Side-chain substitutions in a nanobody designed against YdaF

The target was YdaF, a putative ribosomal N-acetyltransferase from Acetobacterium. Its modelled binding site spanned a set of strands rich in hydrophobic side chains, together with neighbouring loops and helices carrying several charged residues. All complexes described here were computed, and the binding outcomes are predictions drawn from them rather than measurements.

Target sequence: MNVQLRNLKLNDAHSIMNHATGPVVRNLGKVAQKSFALDDIHSFILKDKNVYRVKQINKAIMYENKIIGTISLMIQEDDGSKSGELVFWIGESYWGRGITQNAIKEMCQLGLSEFNLVRIFAVPIFENIRARKVLEKSGFRLEGIMRKSVCLNDQVHNACMYTLLK

Starting nanobody sequence: EVQLVESGGGVVQPGGSLRLSCVASRISLFFNYMAWYRQTPGNQRDWLATITFYGLARYADSVKGRFTVSRDNAKNTVYLQMNSLRPEDTALYYCRDLFYDYWGQGTLVTVSS

In silico complex, binder last:
């Protein structure tokens, strides 16, 4: 599988905008926008990723030398938990090929080995069957369902806590 | 488009209290780390507090014990309860999404002696 992670570059912004369509954004469970504006993507790429002991690691997901999505790890550096939150997406046309699973494997290995995490978690909405299956295939276990915990597009959803433990 | 809208600012006497709100639209706060900042004229924005999506809060030393951050995910809102206000707390107060880096427009707090 020709999947690689690298640091984001400003030149990635247009490709990110083109892949981050409504279906992809809705599956993230974090935003209800139909797309991201180019200026917002530039800000995301350029912003300071270390804000008051919250570190954010963002990587481009590369497939066949094209950026097709992003994967991020949010780390609380000083709370003693050694925990990180995983957030990921790829363009809809690349779904169902095992690409996301490989990206998750690489980012989790980075978190466990280089950042000494003992716990990595993801919180997809209950209805995001694709993300839940990808997480399960990546060795994450469902710890619980946080009922009626997310409001998105004026609809209330359950969220799932999936974890990968060292 | 994502918007963060602060409210609850106003004029208050020293020793008084105010509760600021930050209402988010088109971004869910449930999975979101949020922060409060303040800015006085001619200065950079100063970090005040961070709250994780699961409710763990951290505070700058200058406000610890006086300010409390909380969240209500059902209302997609983060709060800053400010007690024992001092003239030096006079500032424009902003909320910030830490993951995507969206900022609100700010709400003015004036503590007049």
């Amino acid at each position: 599988m020709n999947v690689q992670l690298r640091n984001l570059k400003l030149n990635d912004a247009h490709s990110i905008m083109n892949h981050a369509t409504g279906p992809v954004v809705r599956n993230l469970g974090k935003v209800a926008q139909k797309s991201f504006a180019l200026d917002d993507i530039h800000s995301f790429i350029l912003k300071d990723k270390n804000v008051y002991r919250v570190k954010q690691i963002n990587k481009a997901i590369m497939y066949e030398n094209k950026i097709i999505g992003t994967i991020s790890l949010m780390i609380q550096e000083d709370d003693g938990s050694k925990s990180g939150e995983l957030v990921f997406w790829i363009g809809e046309s690349y779904w169902g090929r095992g690409i996301t699973q490989n990206a998750i494997k690489e980012m989790c290995q980075l978190g466990l080995s280089e950042f000494n995490l003992v716990r990595i978690f993801a919180v997809p909405i209950f209805e995001n069957i694709r993300a839940r299956k990808v997480l399960e295939k990546s060795g994450f276990r469902l710890e619980g369902i946080m009922r009626k915990s997310v409001c998105l597009n004026d609809q209330v959803h359950n969220a799932c806590m999936y974890t990968l433990l060292k | 488009e994502v918007q963060l809208v602060e409210s609850g600012g106003g004029v208050v006497q020293p020793g008084g209290s105010l509760r600021l709100s930050c209402v988010a639209s088109r971004i869910s706060l449930f999975f979101n780390y949020m922060a409060w900042y303040r800015q006085t004229p001619g200065n950079q924005r100063d970090w005040l507090a961070t709250i994780t999506f699961y409710g763990l809060a951290r505070y700058a030393d200058s406000v610890k014990g006086r300010f409390t951050v909380s969240r209500d995910n059902a209302k997609n809102t983060v709060y800053l309860q400010m007690n024992s206000l001092r003239p030096e707390d006079t500032a424009l107060y902003y909320c910030r999404d830490l993951f995507y880096d969206y900022w609100g427009q700010g709400t003015l707090v004036t503590v007049s002696s």

Residues are numbered sequentially along each chain, without an antibody numbering scheme. Substitutions were always in the binder, and each mutant was compared with the parent sequence, meaning the best design at that point.

The first mutant carried Y33→W in CDR1, where tyrosine lay against target strand residues V54 and M74. Following this substitution, the binder was predicted to bind about as strongly as before, and the parent sequence was kept. Tryptophan also reached target I75 and Q76 and hydrogen-bonded to E85, but these additions brought no net benefit.

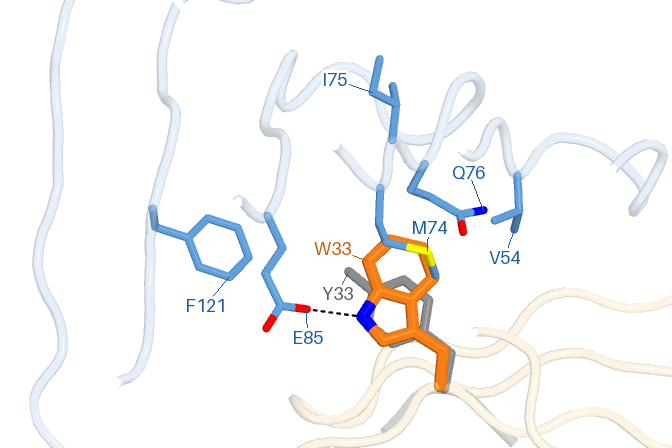
Y33→W near target V54, M74 and E85, with the old side chain gray, the new one orange and target residues blue. Throughout, dashed lines are the polar contacts of just the one model drawn; the discussion ignores those that don't recur across predictions.

Y33→F removed the hydroxyl from the same tyrosine beside target V54 and M74. The target was predicted to find this mutant a far looser partner, and no reliable complex emerged. A polar group on the ring may matter, although the tyrosine's contacts did not explain so large a loss.

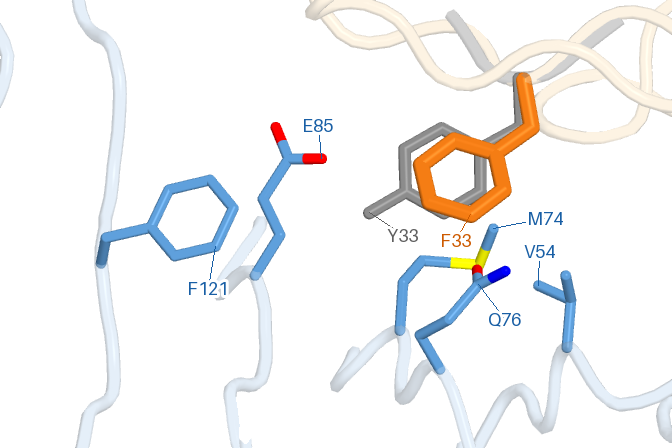
Y33→F laid onto the parent pose, near target V54, M74 and E85.

F99→L altered a CDR3 residue that nestled among target F44, Q56, S72, M74 and V87 and made a backbone hydrogen bond to Q56. Applied to the parent sequence, it strongly disfavored predicted binding. The mutant could not be placed with confidence, perhaps because leucine was too small to fill this largely hydrophobic pocket.

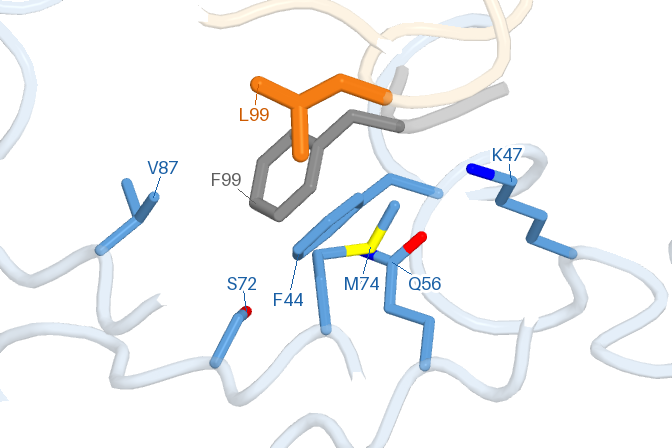
F99→L among target F44, Q56, M74 and V87.

R58→T replaced a CDR2 arginine that formed a salt bridge with target loop residue D78. The mutant was classed as reducing predicted affinity. Its placement was uncertain, but a short, neutral threonine could not have preserved the charge pair, which plausibly accounted for the loss.

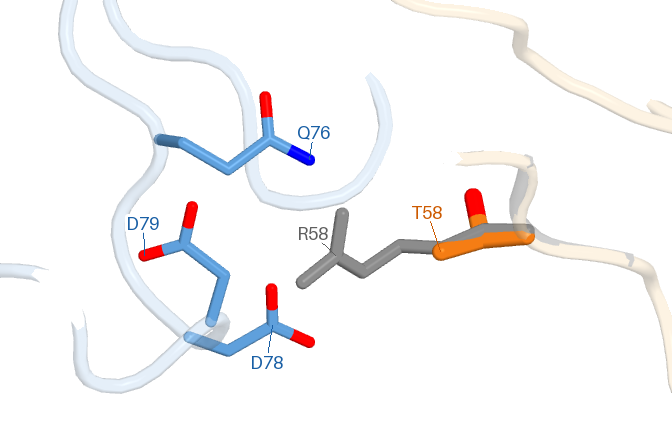
R58→T laid onto the parent pose, beside target Q76, D78 and D79.

R96→I exchanged a CDR3 arginine lying near the like charge of target K47. Once it was introduced, the modelled interaction weakened, and no dependable pose was found. Relief of repulsion should have helped, so the contacts did not explain the result; the arginine may have supported the shape of CDR3.

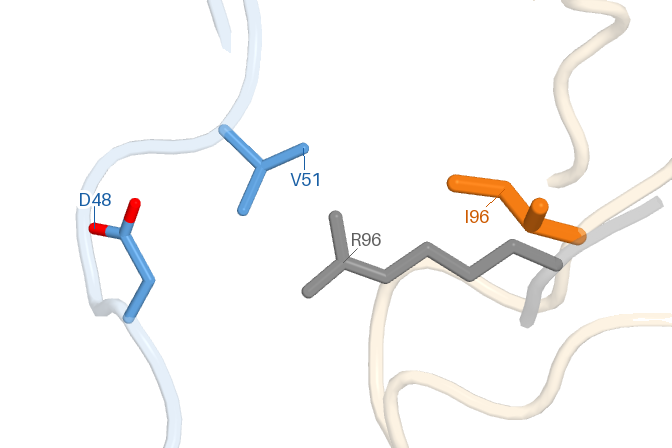
R96→I near target D48 and V51.

F31→R/Y100→F changed two loops. In CDR1, F31 touched target K30, V123, V150 and A159, while in CDR3, Y100 touched target K30, V31 and F36. The mutant was predicted to bind about as strongly as before and was not retained. R31 hydrogen-bonded to the backbone of target L28 and V123 but approached the positive charge of target K30, and F100 kept the tyrosine's partners and added target D40. Gains and costs may have cancelled.

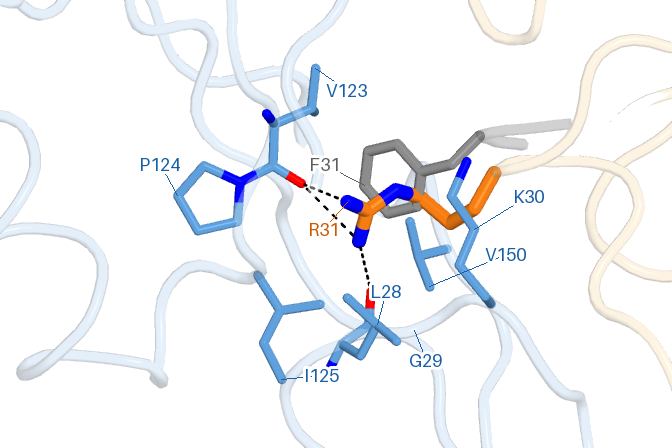
F31→R among target L28, K30, V123 and V150.

F31→M put a flexible chain in place of the ring lying against target K30, V123, V150 and A159. This made the binder a looser predicted partner. Methionine held on to target K30 and V123 but lost V150 and A159, suggesting that it spanned this surface less well. Binder L98 also parted from target V51.

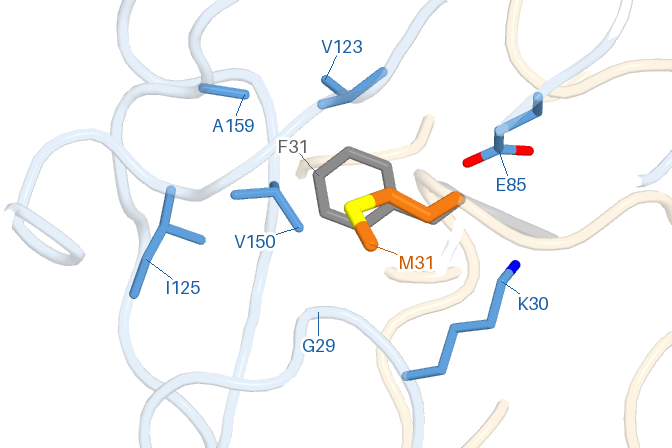
F31→M near target K30, V123, V150 and A159.

In F30→L/Y102→K, the CDR1 phenylalanine had rested on target M146, S149 and V150, and the CDR3 tyrosine had hydrogen-bonded to target D40. The pair disfavored predicted binding and left the binder's position unresolved. Any attraction between lysine and target D40 apparently failed to offset the loss of two rings, although neither substitution could be blamed individually.

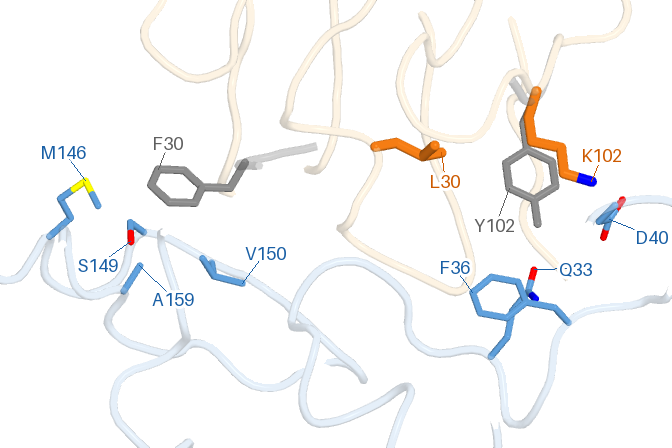
F30→L/Y102→K laid onto the parent pose, with target D40, M146, S149 and V150.

F30→Y/Y100→W enlarged two aromatic residues, the first beside target M146, S149 and V150, the second beside target K30, V31 and F36. The mutant was classed as enhancing predicted affinity and became the parent sequence. The binder shifted, bringing Y30 against target V123, I125, V150 and L152, and W100 against target L28, F36 and F44. Binder S28 gained hydrogen bonds to the backbone of target G29 and C151, while binder V2 and R26 lost theirs to target Q33 and A32, respectively. The larger rings probably found a better hydrophobic fit, though the gain belonged to the pair.

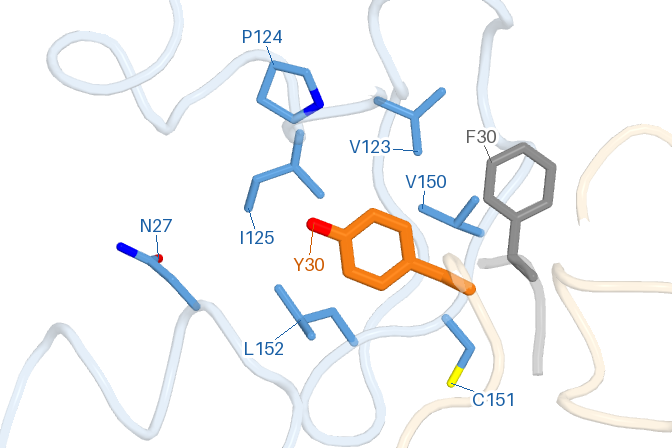
F30→Y among target V123, I125, V150 and L152.

Y33→L removed a ring that now touched target V54, M74 and Q76. With leucine in place, the computed interaction weakened. Contact with target V54 and M74 survived, but Q76 was lost, and binder S28 and Y30 both drew away from target L152. Hydrophobicity without an aromatic ring's reach seemed insufficient here.

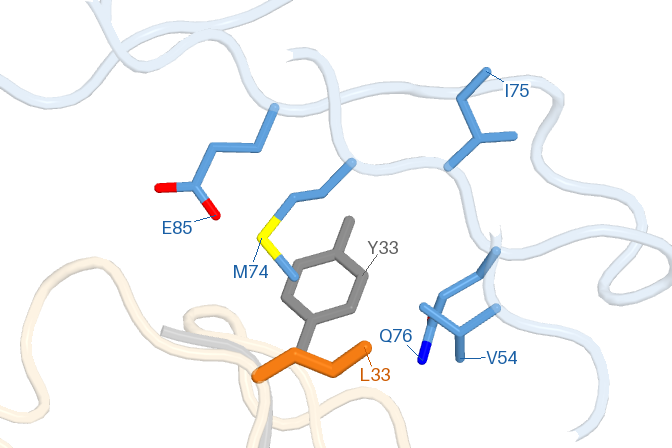
Y33→L beside target V54, M74 and Q76.

F31→R/D101→S replaced a phenylalanine now resting on target L28 and V87 and a CDR3 aspartate adjoining target K47. Following these substitutions, the binder was predicted to bind more weakly. R31 kept target V87 and hydrogen-bonded to the backbone of N27 but left L28, while S101 still touched target K47 without offering an opposite charge. Either loss could have contributed.

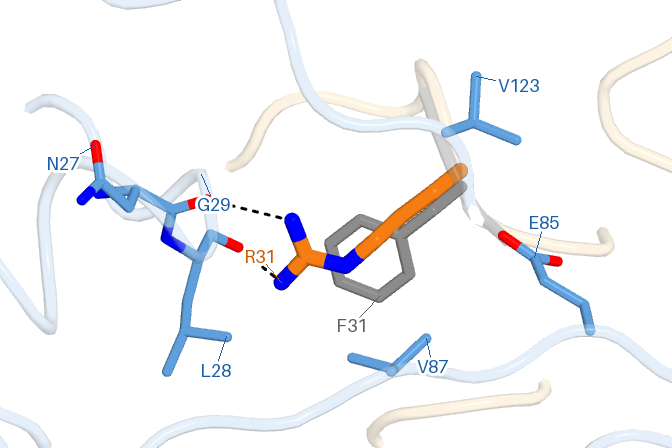
F31→R near target N27, L28 and V87.

R26→D/F53→Y reversed the charge of a CDR1 residue that only grazed target G29, K30 and V31, and added a hydroxyl to a CDR2 ring lying on target V123 and M146. The target was expected to find this mutant a far looser partner. The binder moved, and neither new residue kept a stable contact. A hydroxyl may have been costly on that nonpolar patch, but the charge reversal could also have been responsible.

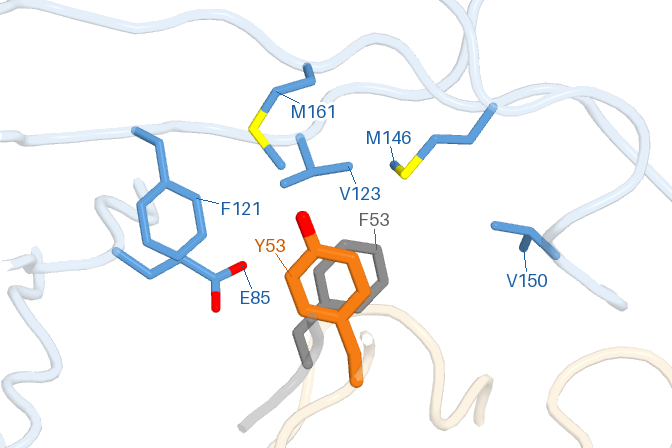
F53→Y near target F121, V123 and M146.

S28→W/F99→S altered the CDR1 serine bonded to the backbone of target G29 and C151, and the phenylalanine in the pocket around target F44, M74 and V87. Together they strongly disfavored predicted binding, and no credible arrangement was obtained. Tryptophan may have crowded the target loops, while serine probably left the pocket unfilled, in keeping with F99→L.

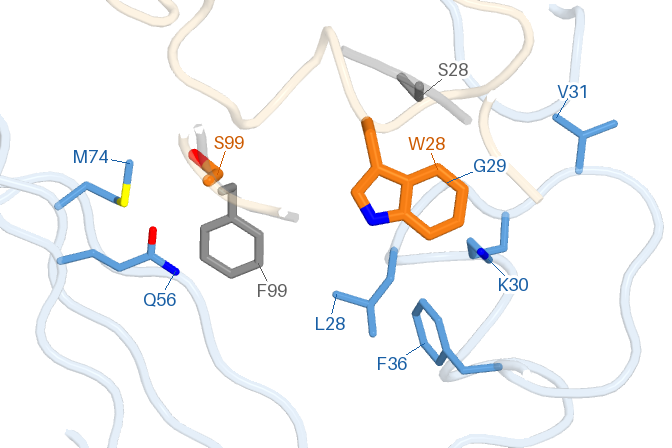
S28→W/F99→S laid onto the parent pose, with target G29, K30, Q56 and M74.

Y30→P replaced the tyrosine spanning target V123, I125, V150 and L152. It was classed as greatly reducing predicted affinity. Of those partners proline retained only V150, and binder F31 lost target V87. Besides offering less surface, proline restricts the backbone and may have distorted CDR1.

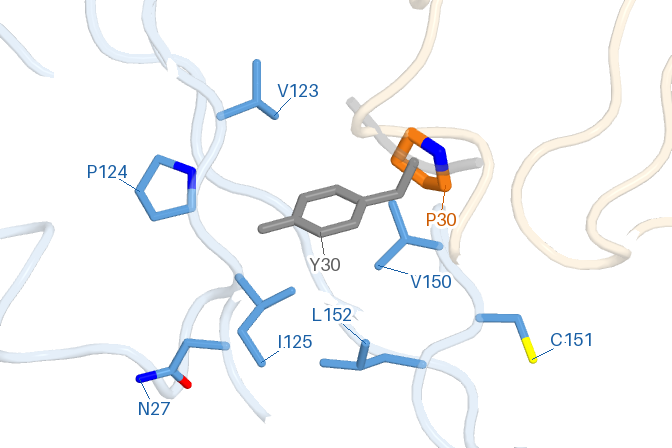
Y30→P among target V123, I125, V150 and L152.

Y30→S kept a hydroxyl but removed the ring from the same target patch. Once it was introduced, the modelled interaction weakened sharply, leaving no trustworthy pose. Since serine lacks proline's backbone constraint, the two results together pointed to a need for a large side chain covering this hydrophobic surface.

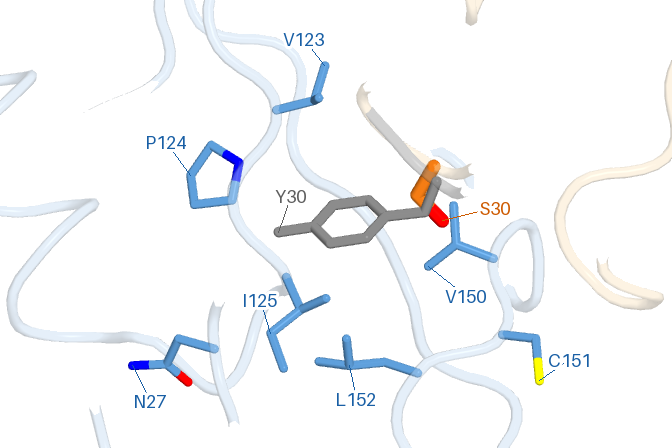
Y30→S laid onto the parent pose, near target I125, V150 and L152.

Y33→W was then made in the parent sequence carrying Y30 and W100, where Y33 touched target V54, M74 and Q76. The mutant was predicted to bind more strongly and became the parent sequence. Tryptophan added target I75 and a hydrogen bond to E85, as suits a broad ring with an NH donor, and binder Y30 gained a hydrogen bond to the backbone of target N27. W33 had made the same contacts in the first mutant without benefit, so its value probably depended on the shifted pose.

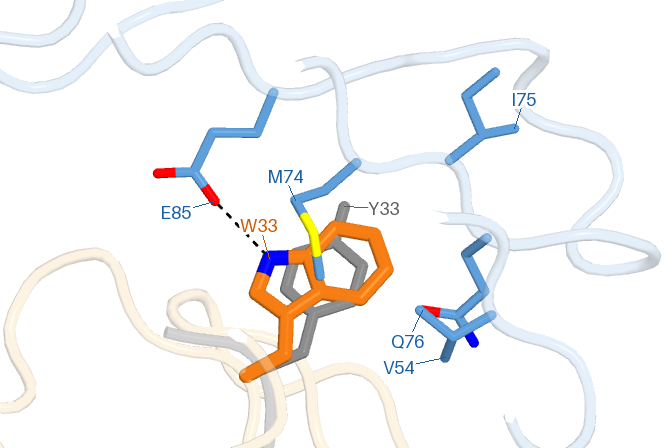
Y33→W beside target V54, M74, I75, Q76 and E85.

W100→F reduced the ring lying against target L28, F36 and F44. The result was a looser predicted partner. Phenylalanine touched target K30, V31 and F36, as the original tyrosine had, suggesting that tryptophan's advantage lay in reaching the hydrophobic target helix residues L28 and F44.

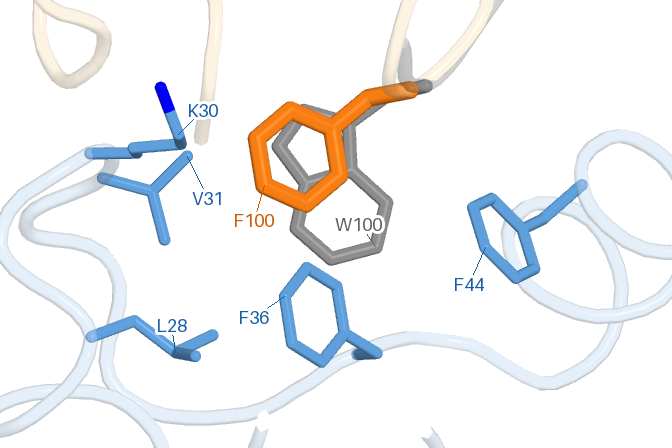
W100→F among target L28, K30, V31, F36 and F44.

W33→K/F53→L replaced the tryptophan that covered target V54 and M74 and bonded to E85, along with the phenylalanine on target V123 and M146. Applied to the parent sequence, the pair strongly disfavored predicted binding, and the complex could not be modelled reliably. Lysine might in principle have paired with target E85, but the combined loss of aromatic surface probably dominated.

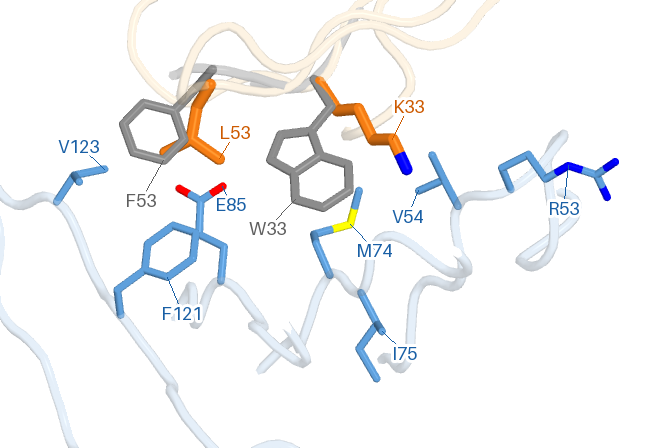
W33→K/F53→L laid onto the parent pose, with target V54, M74, E85 and V123.

The best design overall carried F30→Y/Y33→W/Y100→W. It was predicted to bind far better than the starting nanobody, although confidence in its modelled interface was moderate.

Final nanobody sequence: EVQLVESGGGVVQPGGSLRLSCVASRISLYFNWMAWYRQTPGNQRDWLATITFYGLARYADSVKGRFTVSRDNAKNTVYLQMNSLRPEDTALYYCRDLFWDYWGQGTLVTVSS

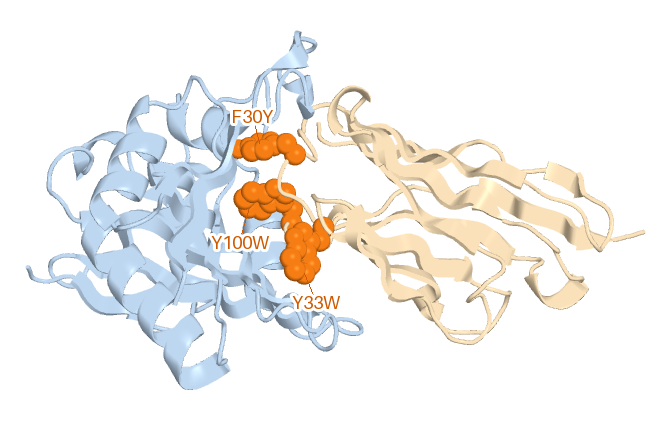
The final complex, with the target pale blue, the binder pale orange and the side chains from F30→Y/Y33→W/Y100→W as orange spheres.

Taken together, the predictions favored a binder that covered this target's hydrophobic patches with large aromatic side chains. In CDR1, that meant tyrosine at position 30 against target I125 and V150, phenylalanine at 31 against target L28 and V87, and tryptophan at 33 across target V54 and M74 with a hydrogen bond to E85. In CDR3, it meant phenylalanine at 99 in the pocket around target F44, M74 and V87, and tryptophan at 100 reaching target L28, F36 and F44. These preferences appeared linked, since W33 helped only in the design that already held Y30 and W100.

Around this core, the predictions favored keeping binder R58 opposite target D78, and binder R96 despite its nearby like charge. Support for keeping binder R26, S28, F53, D101 and Y102 was less direct, because each was changed only as part of a pair. The substitutions to avoid were those that traded a core ring for a small, aliphatic or proline side chain, or left the ring at position 33 without its polar group.